The target is an RNase H type-1 domain-containing protein from Sphingomonadales bacteria. Its binding site runs across helices onto neighbouring strands and loops, with a leucine-rich patch flanked by arginines.

Target sequence: MVAALAQRSLRLSRLKVYFDGGLRPEGMETAVVIRGEAHVRRDLGPGTSMDAEWLALLHAVALTRAIGWDAVVLIGDSAAVVAQANGVVRARGGDARHHAAFVEATAGQGPRVRYVKRAQNLAGGALARLHER

The binder is a nanobody, which starts as: QVQLQESGGGLVQPGGSLRLSCTASESIKSLYWVGWYRQISGKERELVARIYFPPDIIDYSDSVKGRFTITRDNTKNTVYLQMNSLKRGDTAVYYCNALKFTPVGLVDIWGQGTQVTVSS

The predicted pose of the binder on its target:
């Protein structure tokens, strides 16, 4: 009884993986937080803040492939990127190339992508801490 | 570890042409983008042209549209930048750049740079 209930609870839980993109004078940067560990890339060249957010999502897709995408949820604070990734809003212009890469990388069977407010995005905190020095 | 080797830079007169090459140490089909950036003396590095995979979507900076063409040859693992109608303002160090998604994260790769000088 207890083991069966614990097993059902574990099957309903997904690992929360946070992603955030940033744009600095030195270039774009991304952070992905998995199990409290920050995975950061910096100096990714020029682009827009939307480019950086998409790169962060794609970064999270890559990092979570080995975990299994049905066991994770990717969480970001760009309503536009989340809506485009979920097919709610059509990606246009430059964002279309990022969306195409997302579809190709996941073969249409990728992880859930969910929105949170900026204050609740752990990946945003990781990027902010890099620049407090 | 992916490495990039640039070639084809040099001295050319205004209105002339050059072709830059960037050869990767492994298949370019595995890369998210390959592109060219340049650094004009006294300025920050800026995008010139970038090709994404997939699909092959190409971004050009406004200053080079219609004059520069980026192409790739998968069999040679090489990306080319054909630079036509060169102007003195195109004088810069040109860098090849690639981005790769791996199971352990993003890998950002830069070449060493090749000098292009447009002077009469």
């Amino acid at each position: 009884m207890v083991a069966a209930l614990a097993q059902r609870s574990l099957r309903l839980s997904r690992l929360k993986v946070y992603f955030d993109g940033g744009l600095r004078p030195e270039g774009m940067e991304t952070a992905v937080v998995i199990r409290g560990e920050a995975h950061v890339r910096r100096d990714l060249g020029p682009g827009t803040s939307m480019d950086a957010e998409w790169l962060a999502l794609l970064h999270a897709v890559a990092l979570t492939r080995a975990i299994g995408w049905d066991a994770v949820v990717l969480i970001g604070d760009s309503a536009a990127v989340v809506a485009q990734a979920n097919g709610v809003v059509r990606a246009r212009g430059g964002d279309a190339r990022h969306h195409a890469a997302f579809v190709e990388a996941t073969a249409g069977q990728g992880p859930r992508v969910r929105y949170v407010k900026r204050a609740q995005n752990l990946a945003g905190g990781a990027l902010a801490r890099l620049h407090e020095r | 570890q992916v490495q990039l080797q640039e070639s084809g830079g040099g001295l050319v007169q205004p209105g002339g042409s050059l072709r830059l090459s960037c050869t990767a140490s492994e298949s370019i089909k595995s890369l998210y983008w390959v592109g060219w950036y340049r650094q004009i003396s006294g300025k920050e590095r800026e995008l010139v042209a970038r090709i994404y995979f997939p699909p092959d979507i190409i971004d050009y900076s406004d200053s080079v549209k219609g004059r520069f063409t980026i192409t790739r040859d998968n069999t040679k693992n090489t990306v080319y930048l054909q630079m036509n109608s060169l102007k003195r303002g195109d004088t810069a160090v040109y860098y090849c750049n690639a981005l790769k998604f791996t199971p352990v994260g993003l890998v950002d790769i830069w070449g060493q740079g090749t000098q292009v000088t447009v002077s009469s």

Numbering is sequential along each chain and follows no antibody scheme. Nothing here is measured: the structures and the effects on binding are all computed.

At the start, the nanobody's Tyr32 and Trp33 in CDR1 cover target Leu55. CDR2 gathers around target Arg97, while Phe101 and Leu106 in CDR3 meet target His59, and framework residues rest on target Pro46. Each round makes changes to the template, the best nanobody so far.

## Round 1: Trp33 and Tyr52

We begin with tyrosine in place of Trp33 in CDR1 and glutamine in place of Tyr52 in CDR2. The tryptophan lies against target Met28 and Leu55, and Tyr52 both contacts and hydrogen-bonds to target Arg97. The pair is predicted to be harmful, and the template stays. The variant cannot be placed reliably. Lost aromatic surface may be the cause, but either change could be responsible.

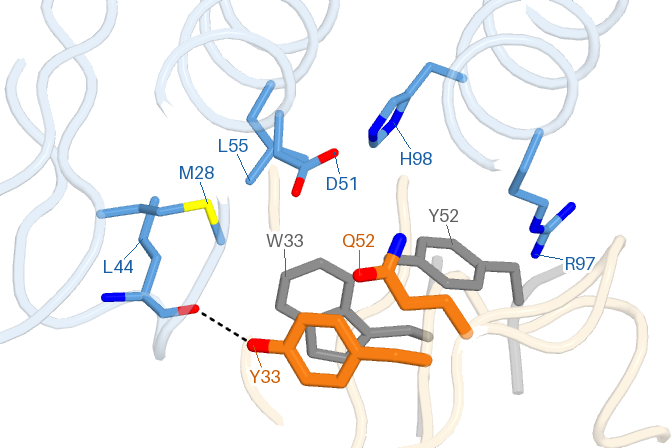
Tyrosine in place of Trp33 and glutamine in place of Tyr52, with old side chains gray, new ones orange, and target residues, including Met28, Leu55 and Arg97, blue. In every panel, a dashed line is a polar contact in that particular model; the text counts only contacts that most of the models share.

## Round 2: Trp33

Histidine goes in place of Trp33, the ring against target Met28 and Leu55. Predicted binding is reduced, so the change is dropped. Again no dependable binding geometry emerges. A small, polar imidazole may be a poor partner for these nonpolar side chains.

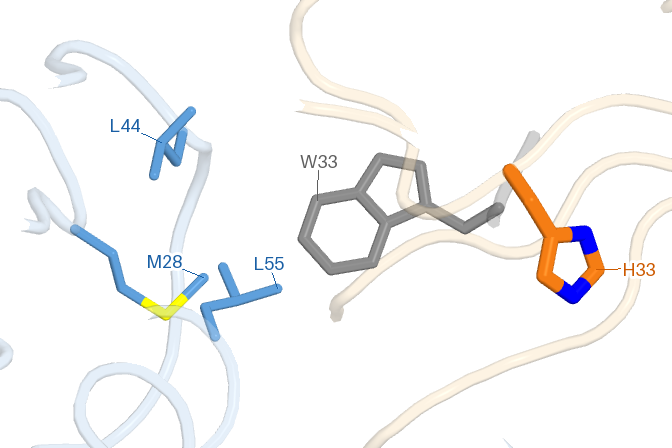
Histidine in place of Trp33, with target Met28, Leu44 and Leu55.

## Round 3: Ile57

In CDR2, tyrosine goes in place of Ile57, which leans on target Arg97. The calculation favors this, and it becomes the template. Tyr57 also lies against Arg97, although the salt bridge from binder Asp59 to that arginine disappears. Aromatic rings pair well with the flat guanidinium group, which may outweigh the loss.

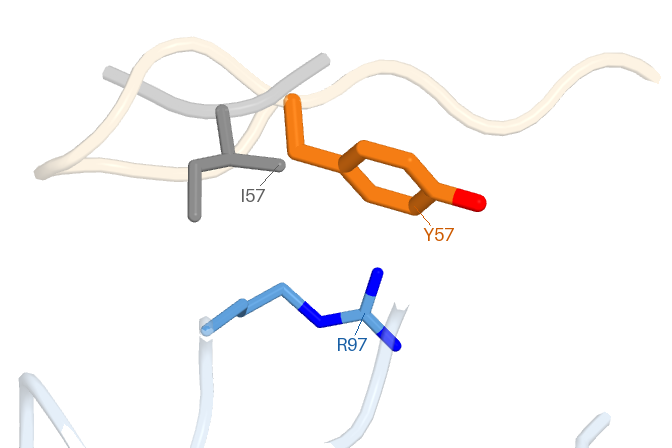
Tyrosine in place of Ile57, beside target Arg97.

## Round 4: Tyr57 and Val104

Next come alanine in place of Tyr57, against target Arg97, and glutamate in place of Val104, a CDR3 residue that only grazes target Leu63. Together they are predicted to stabilize the complex, and both are kept.

Ala57 still reaches the arginine, and binder Asp59 regains its salt bridge, while the new glutamate is as peripheral as the valine. The smaller residue at 57 may leave room for the bridge, but the two contributions cannot be separated.

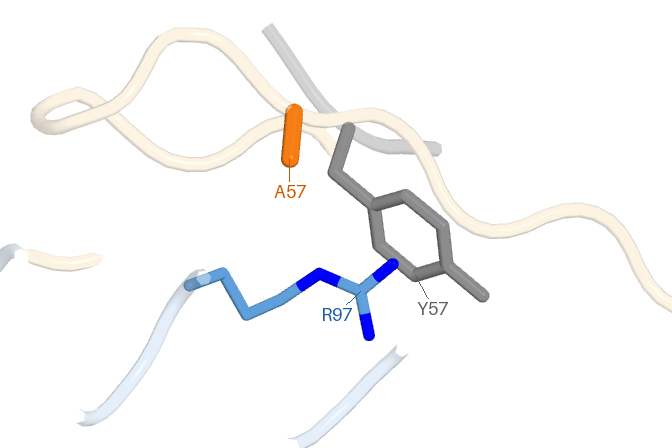
Alanine in place of Tyr57, beside target Arg97.

## Round 5: Leu99 and Pro103

CDR3 receives aspartate in place of both Leu99 and Pro103. The leucine brushes target Leu44 and Leu55, and the proline brushes target Ala62 and Leu63. Predicted binding is sharply reduced, and neither change is kept. There is no trustworthy model of the complex, but charge beside nonpolar residues could be costly, as could losing the proline's restraint on the loop.

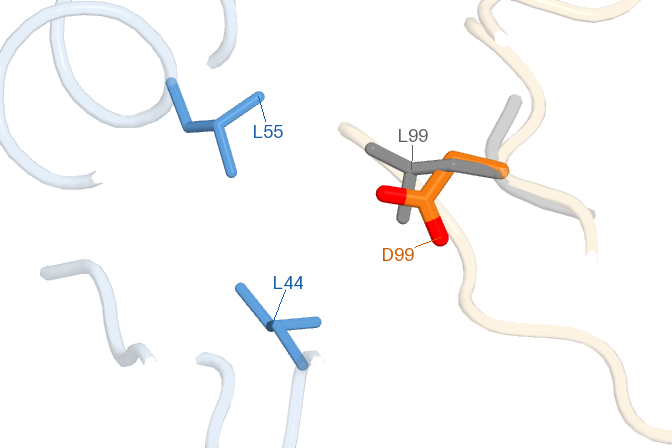
Aspartate in place of Leu99, with the variant laid onto the template's pose near target Leu44 and Leu55.

## Round 6: Phe101

Arginine goes in place of Phe101, whose ring extends from CDR3 onto target Leu58, His59 and Ala62. The change is strongly disfavored by the calculation, so phenylalanine stays. The variant finds no convincing position on the target. This largely nonpolar helix face probably suits a hydrophobic ring much better than a flexible, charged chain.

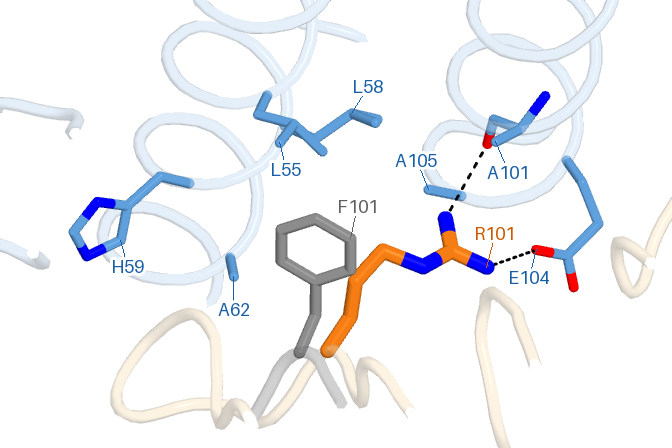
Arginine in place of Phe101, among target residues including Leu58, His59 and Ala62.

## Round 7: Trp33 and Asp108

This round combines tyrosine in place of Trp33 with glycine in place of Asp108 in CDR3. In the template, the tryptophan rests on target Leu55 and the aspartate on target Leu44. Predicted binding is greatly improved, and both changes enter the template.

Tyr33 makes only light contact, while the Gly108 backbone hydrogen-bonds to target Arg41. Hydrogen bonds also appear from binder Trp110 to the target Asp43 backbone, and from the binder Ile58 backbone to target Arg97. That arginine gains packing from binder Asp59 and loses it from Pro55. Removing a carboxylate from beside a leucine may let the nanobody seat better, though neither change is tested alone.

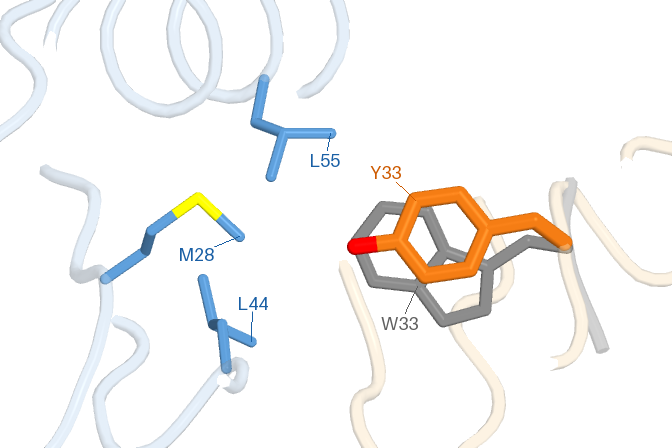
Tyrosine in place of Trp33, with target Met28, Leu44 and Leu55.

## Round 8: Asp59

Glutamate goes in place of Asp59, the CDR2 residue that lies against target Arg97 and forms a salt bridge with it. The change is predicted to be harmless but brings no gain, and the template stands. Glu59 hardly contacts the arginine, which suggests that this salt bridge is dispensable.

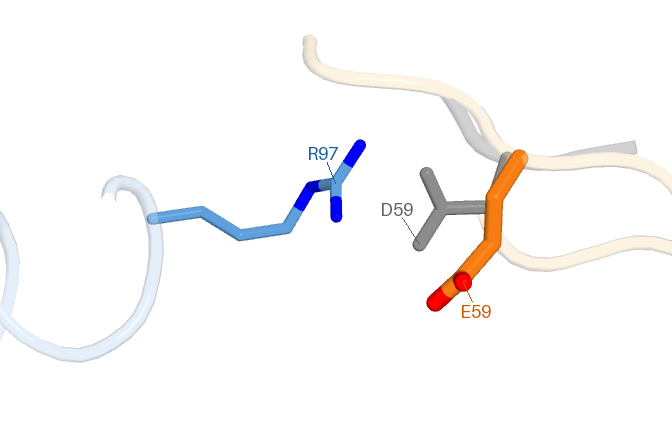
Glutamate in place of Asp59, beside target Arg97.

## Round 9: Pro55

Also in CDR2, glycine goes in place of Pro55, which now has no consistent contact with the target. Predicted binding is essentially unchanged, and proline is retained. Glycine finds no lasting partner either, and the extra backbone freedom seems to matter little.

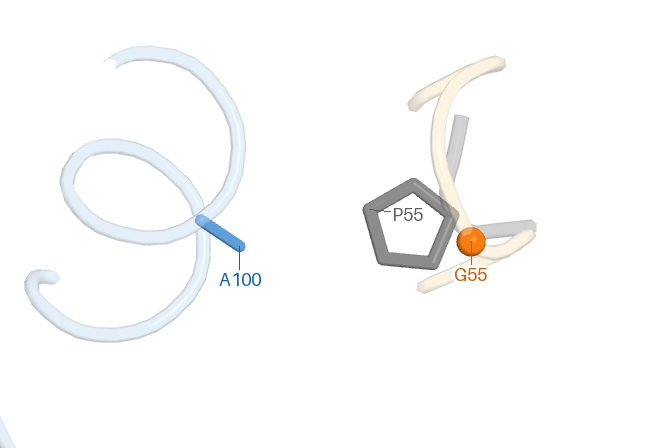
Glycine in place of Pro55, near target Ala100.

## Round 10: Leu99

Isoleucine goes in place of Leu99, which in this template sits against target Leu55. The change is predicted to be helpful and is carried forward.

Ile99 lies on target Leu44 instead, binder Leu106 picks up the contact with Leu55, and binder Arg50 gains a salt bridge to target Asp51. Moving the side chain's branch point preserves its nonpolar character and may let CDR3 fit the two target leucines more closely.

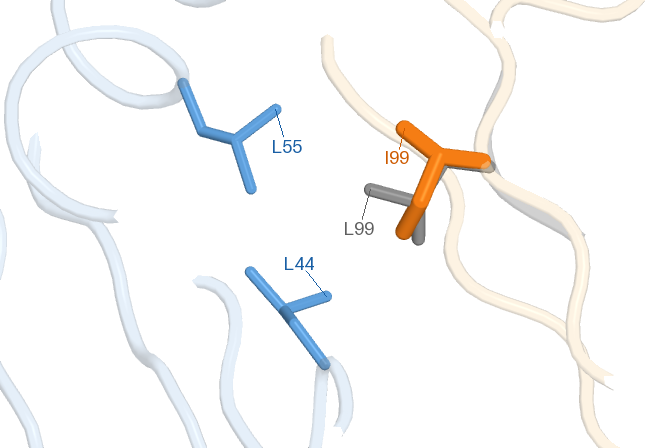
Isoleucine in place of Leu99, with target Leu44 and Leu55.

## Round 11: Leu106

Here isoleucine goes in place of Leu106. This CDR3 leucine nestles among target Arg41, Leu44, Leu55 and His59, and its backbone hydrogen-bonds to the arginine and histidine. The calculation has no clear preference, so leucine stays.

Ile106 keeps the same packing partners but lacks the bond to His59. In the binder framework, Arg45 gains a salt bridge to target Asp43, and Trp110 meets target Pro46. An aliphatic side chain of the same size apparently serves about as well.

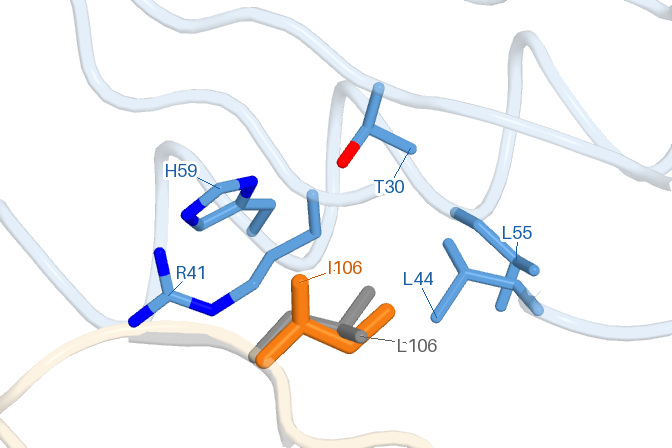
Isoleucine in place of Leu106, among target Thr30, Arg41, Leu44, Leu55 and His59.

## Round 12: Leu106 and Gly108

Isoleucine in place of Leu106 is now paired with glutamate in place of Gly108. The leucine has the contacts just described, and the glycine only skims target Leu44. This combination is predicted to destabilize the complex and is set aside.

Glu108 presses on Leu44, binder Ile99 loses its contact there, and Ile106 no longer packs against target Arg41 or Leu55. Since the isoleucine alone is tolerated, the glutamate is the likelier cause, perhaps by crowding the leucine patch with a charged group.

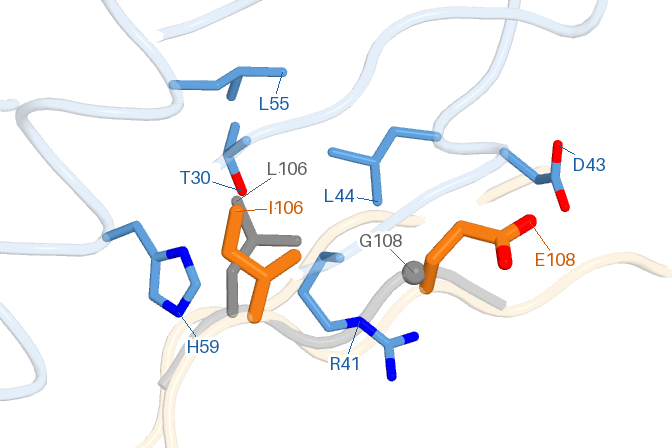
Isoleucine in place of Leu106 and glutamate in place of Gly108, with target residues including Arg41, Asp43 and Leu44.

## Round 13: Thr102 and Gly108

CDR3 takes valine in place of Thr102 and tyrosine in place of Gly108. The old residues make glancing contact with target Ala62 and Leu44, respectively. The pair is predicted to be very harmful, and the template remains.

Val102 stays marginal, whereas Tyr108 lies on target Asp43 and Leu44. Binder Ile99 shifts from Leu44 to target Leu55, binder Arg50 loses its salt bridge, and binder Arg45 leaves target Pro46. Bulk at 108 plausibly displaces better contacts, although the valine may contribute.

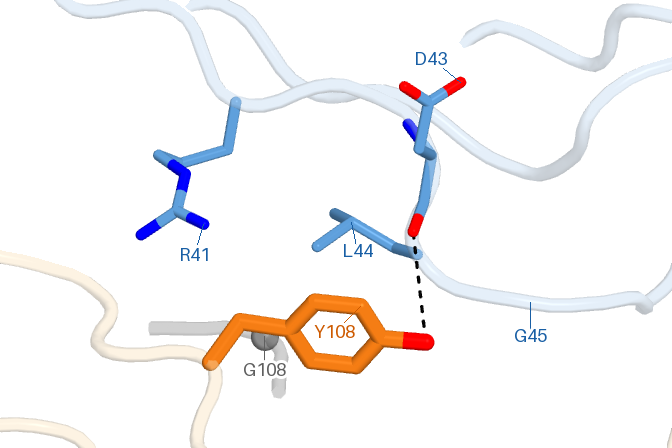
Tyrosine in place of Gly108, with target Arg41, Asp43, Leu44 and Gly45.

## Round 14: Thr102

Isoleucine goes in place of Thr102, just within reach of target Ala62. Predicted binding is about the same, and the change is not adopted. Ile102 is equally peripheral. Binder Arg45 gains polar contacts with target Glu26 and Asp43, while binder Leu106 loses its hydrogen bond to target His59. Tolerance of a valine-like residue here points further to the tyrosine as the problem in round 13.

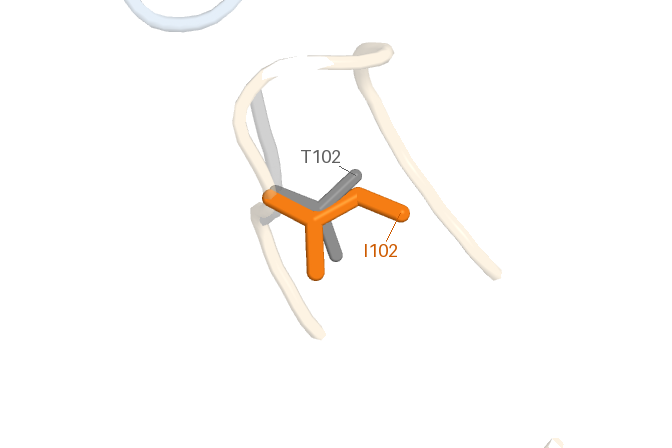
Isoleucine in place of Thr102, with no target residue close enough to draw.

## Round 15: Leu106

Aspartate goes in place of Leu106, amid target Arg41, Leu44, Leu55 and His59. The calculation disfavors it, and leucine is kept.

Despite its opposite charge, Asp106 scarcely touches Arg41, and the leucine's packing and backbone bonds are gone. Among other shifts, binder Gly105 gains a backbone bond to Arg41, and binder Arg50 loses its bridge to target Asp51. A short carboxylate probably cannot replace the hydrophobic contact.

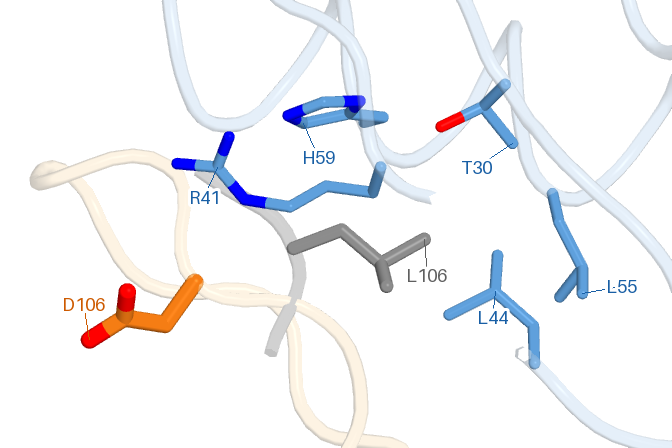
Aspartate in place of Leu106, among target Thr30, Arg41, Leu44, Leu55 and His59.

## Round 16: Leu106

Tyrosine goes in place of Leu106, within the same cluster around target Leu44 and His59. It is predicted to destabilize the complex severely and is discarded.

Tyr106 keeps the leucine's packing partners and adds target Thr30, with a hydrogen bond. However, its backbone bond to His59 is missing, binder Phe101 leaves that histidine, and binder Arg45 and Arg50 lose contacts with target Pro46. The larger ring may win local contacts by unseating the rest of the interface.

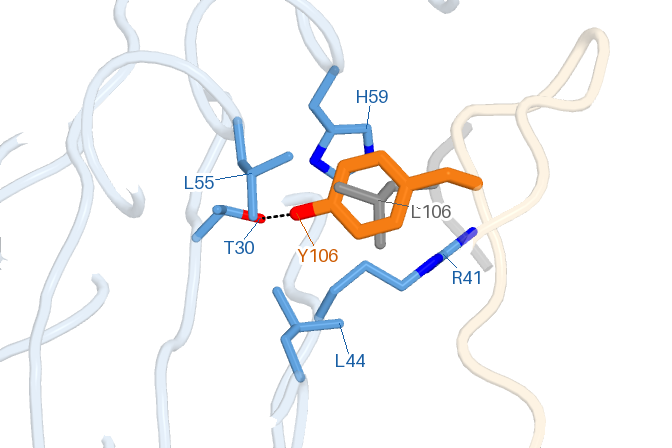
Tyrosine in place of Leu106, among target Thr30, Arg41, Leu44, Leu55 and His59.

## Round 17: Ala57 and Gly105

Tyrosine goes in place of Ala57, which contacts target Arg97, and glutamine in place of Gly105, a CDR3 residue at the fringe of target His59 and Leu63. Predicted binding is reduced, so the template holds.

Tyr57 spreads over target Gly93, Gly94 and Arg97, hydrogen-bonding to the Gly94 backbone, and nearby CDR2 residues gain contacts too. Gln105 touches little. Meanwhile binder Asp59 loses its salt bridge, and binder Phe101 and Leu106 lose target Ala62 and Leu55, respectively. Tyrosine at 57 is favored in round 3, so the glutamine may be disturbing CDR3, but the template differs and the cause remains open.

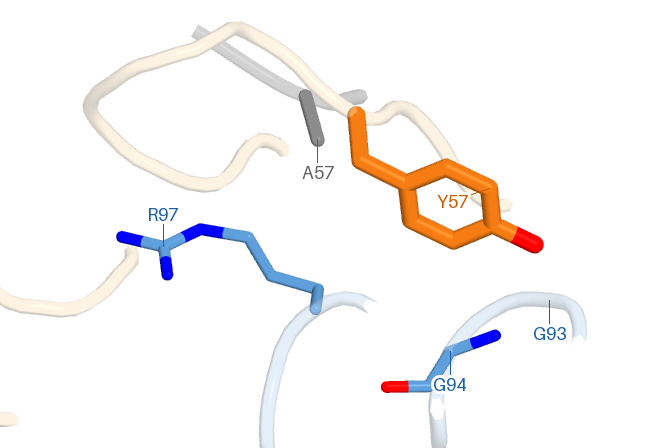
Tyrosine in place of Ala57, with target Gly93, Gly94 and Arg97.

## The resulting design

The best design is the template from round 10: QVQLQESGGGLVQPGGSLRLSCTASESIKSLYYVGWYRQISGKERELVARIYFPPDAIDYSDSVKGRFTITRDNTKNTVYLQMNSLKRGDTAVYYCNAIKFTPEGLVGIWGQGTQVTVSS

It differs from the start by Tyr33, Ala57, Ile99, Glu104 and Gly108. Its predicted binding is greatly improved, and its interface is modelled with confidence.

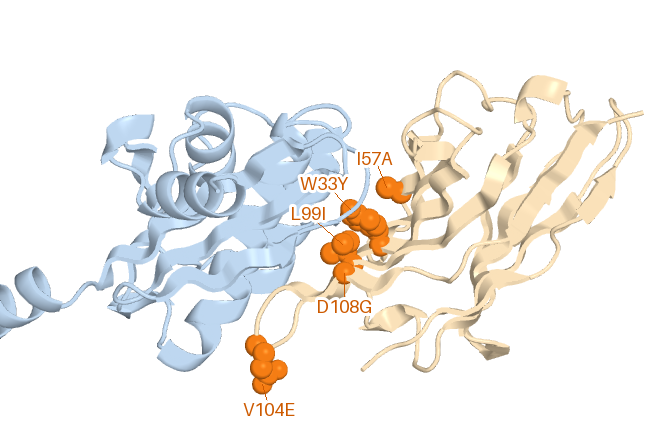
The whole final complex, with the target pale blue, the binder pale orange, and side chains that differ from the start as orange spheres.

## What this target wants

The predictions favor closely fitted nonpolar cover over target Leu44, Leu55, Leu58 and His59, supplied by binder Tyr32, Ile99, Phe101 and Leu106. Isoleucine is preferred to leucine at 99, and phenylalanine strongly to arginine at 101. Position 106 suits leucine or isoleucine, with its backbone bonded to target Arg41. Tyr32 is never varied, nor is binder Arg50, which meets target Pro46 and Asp51, so their importance rests on modelled contacts alone.

Glycine at 108 is favored together with tyrosine at 33, and probably leaves room beside target Leu44. Around target Arg97, binder Tyr52, Ala57, Asp59 and the Ile58 backbone make the contacts, though the salt bridge appears optional. Binder positions 55 and 102 tolerate the single changes tried.

The predictions argue against histidine at 33, charged side chains on the leucine patch, and extra bulk at 106 or 108, where added local contacts come with losses elsewhere in the interface.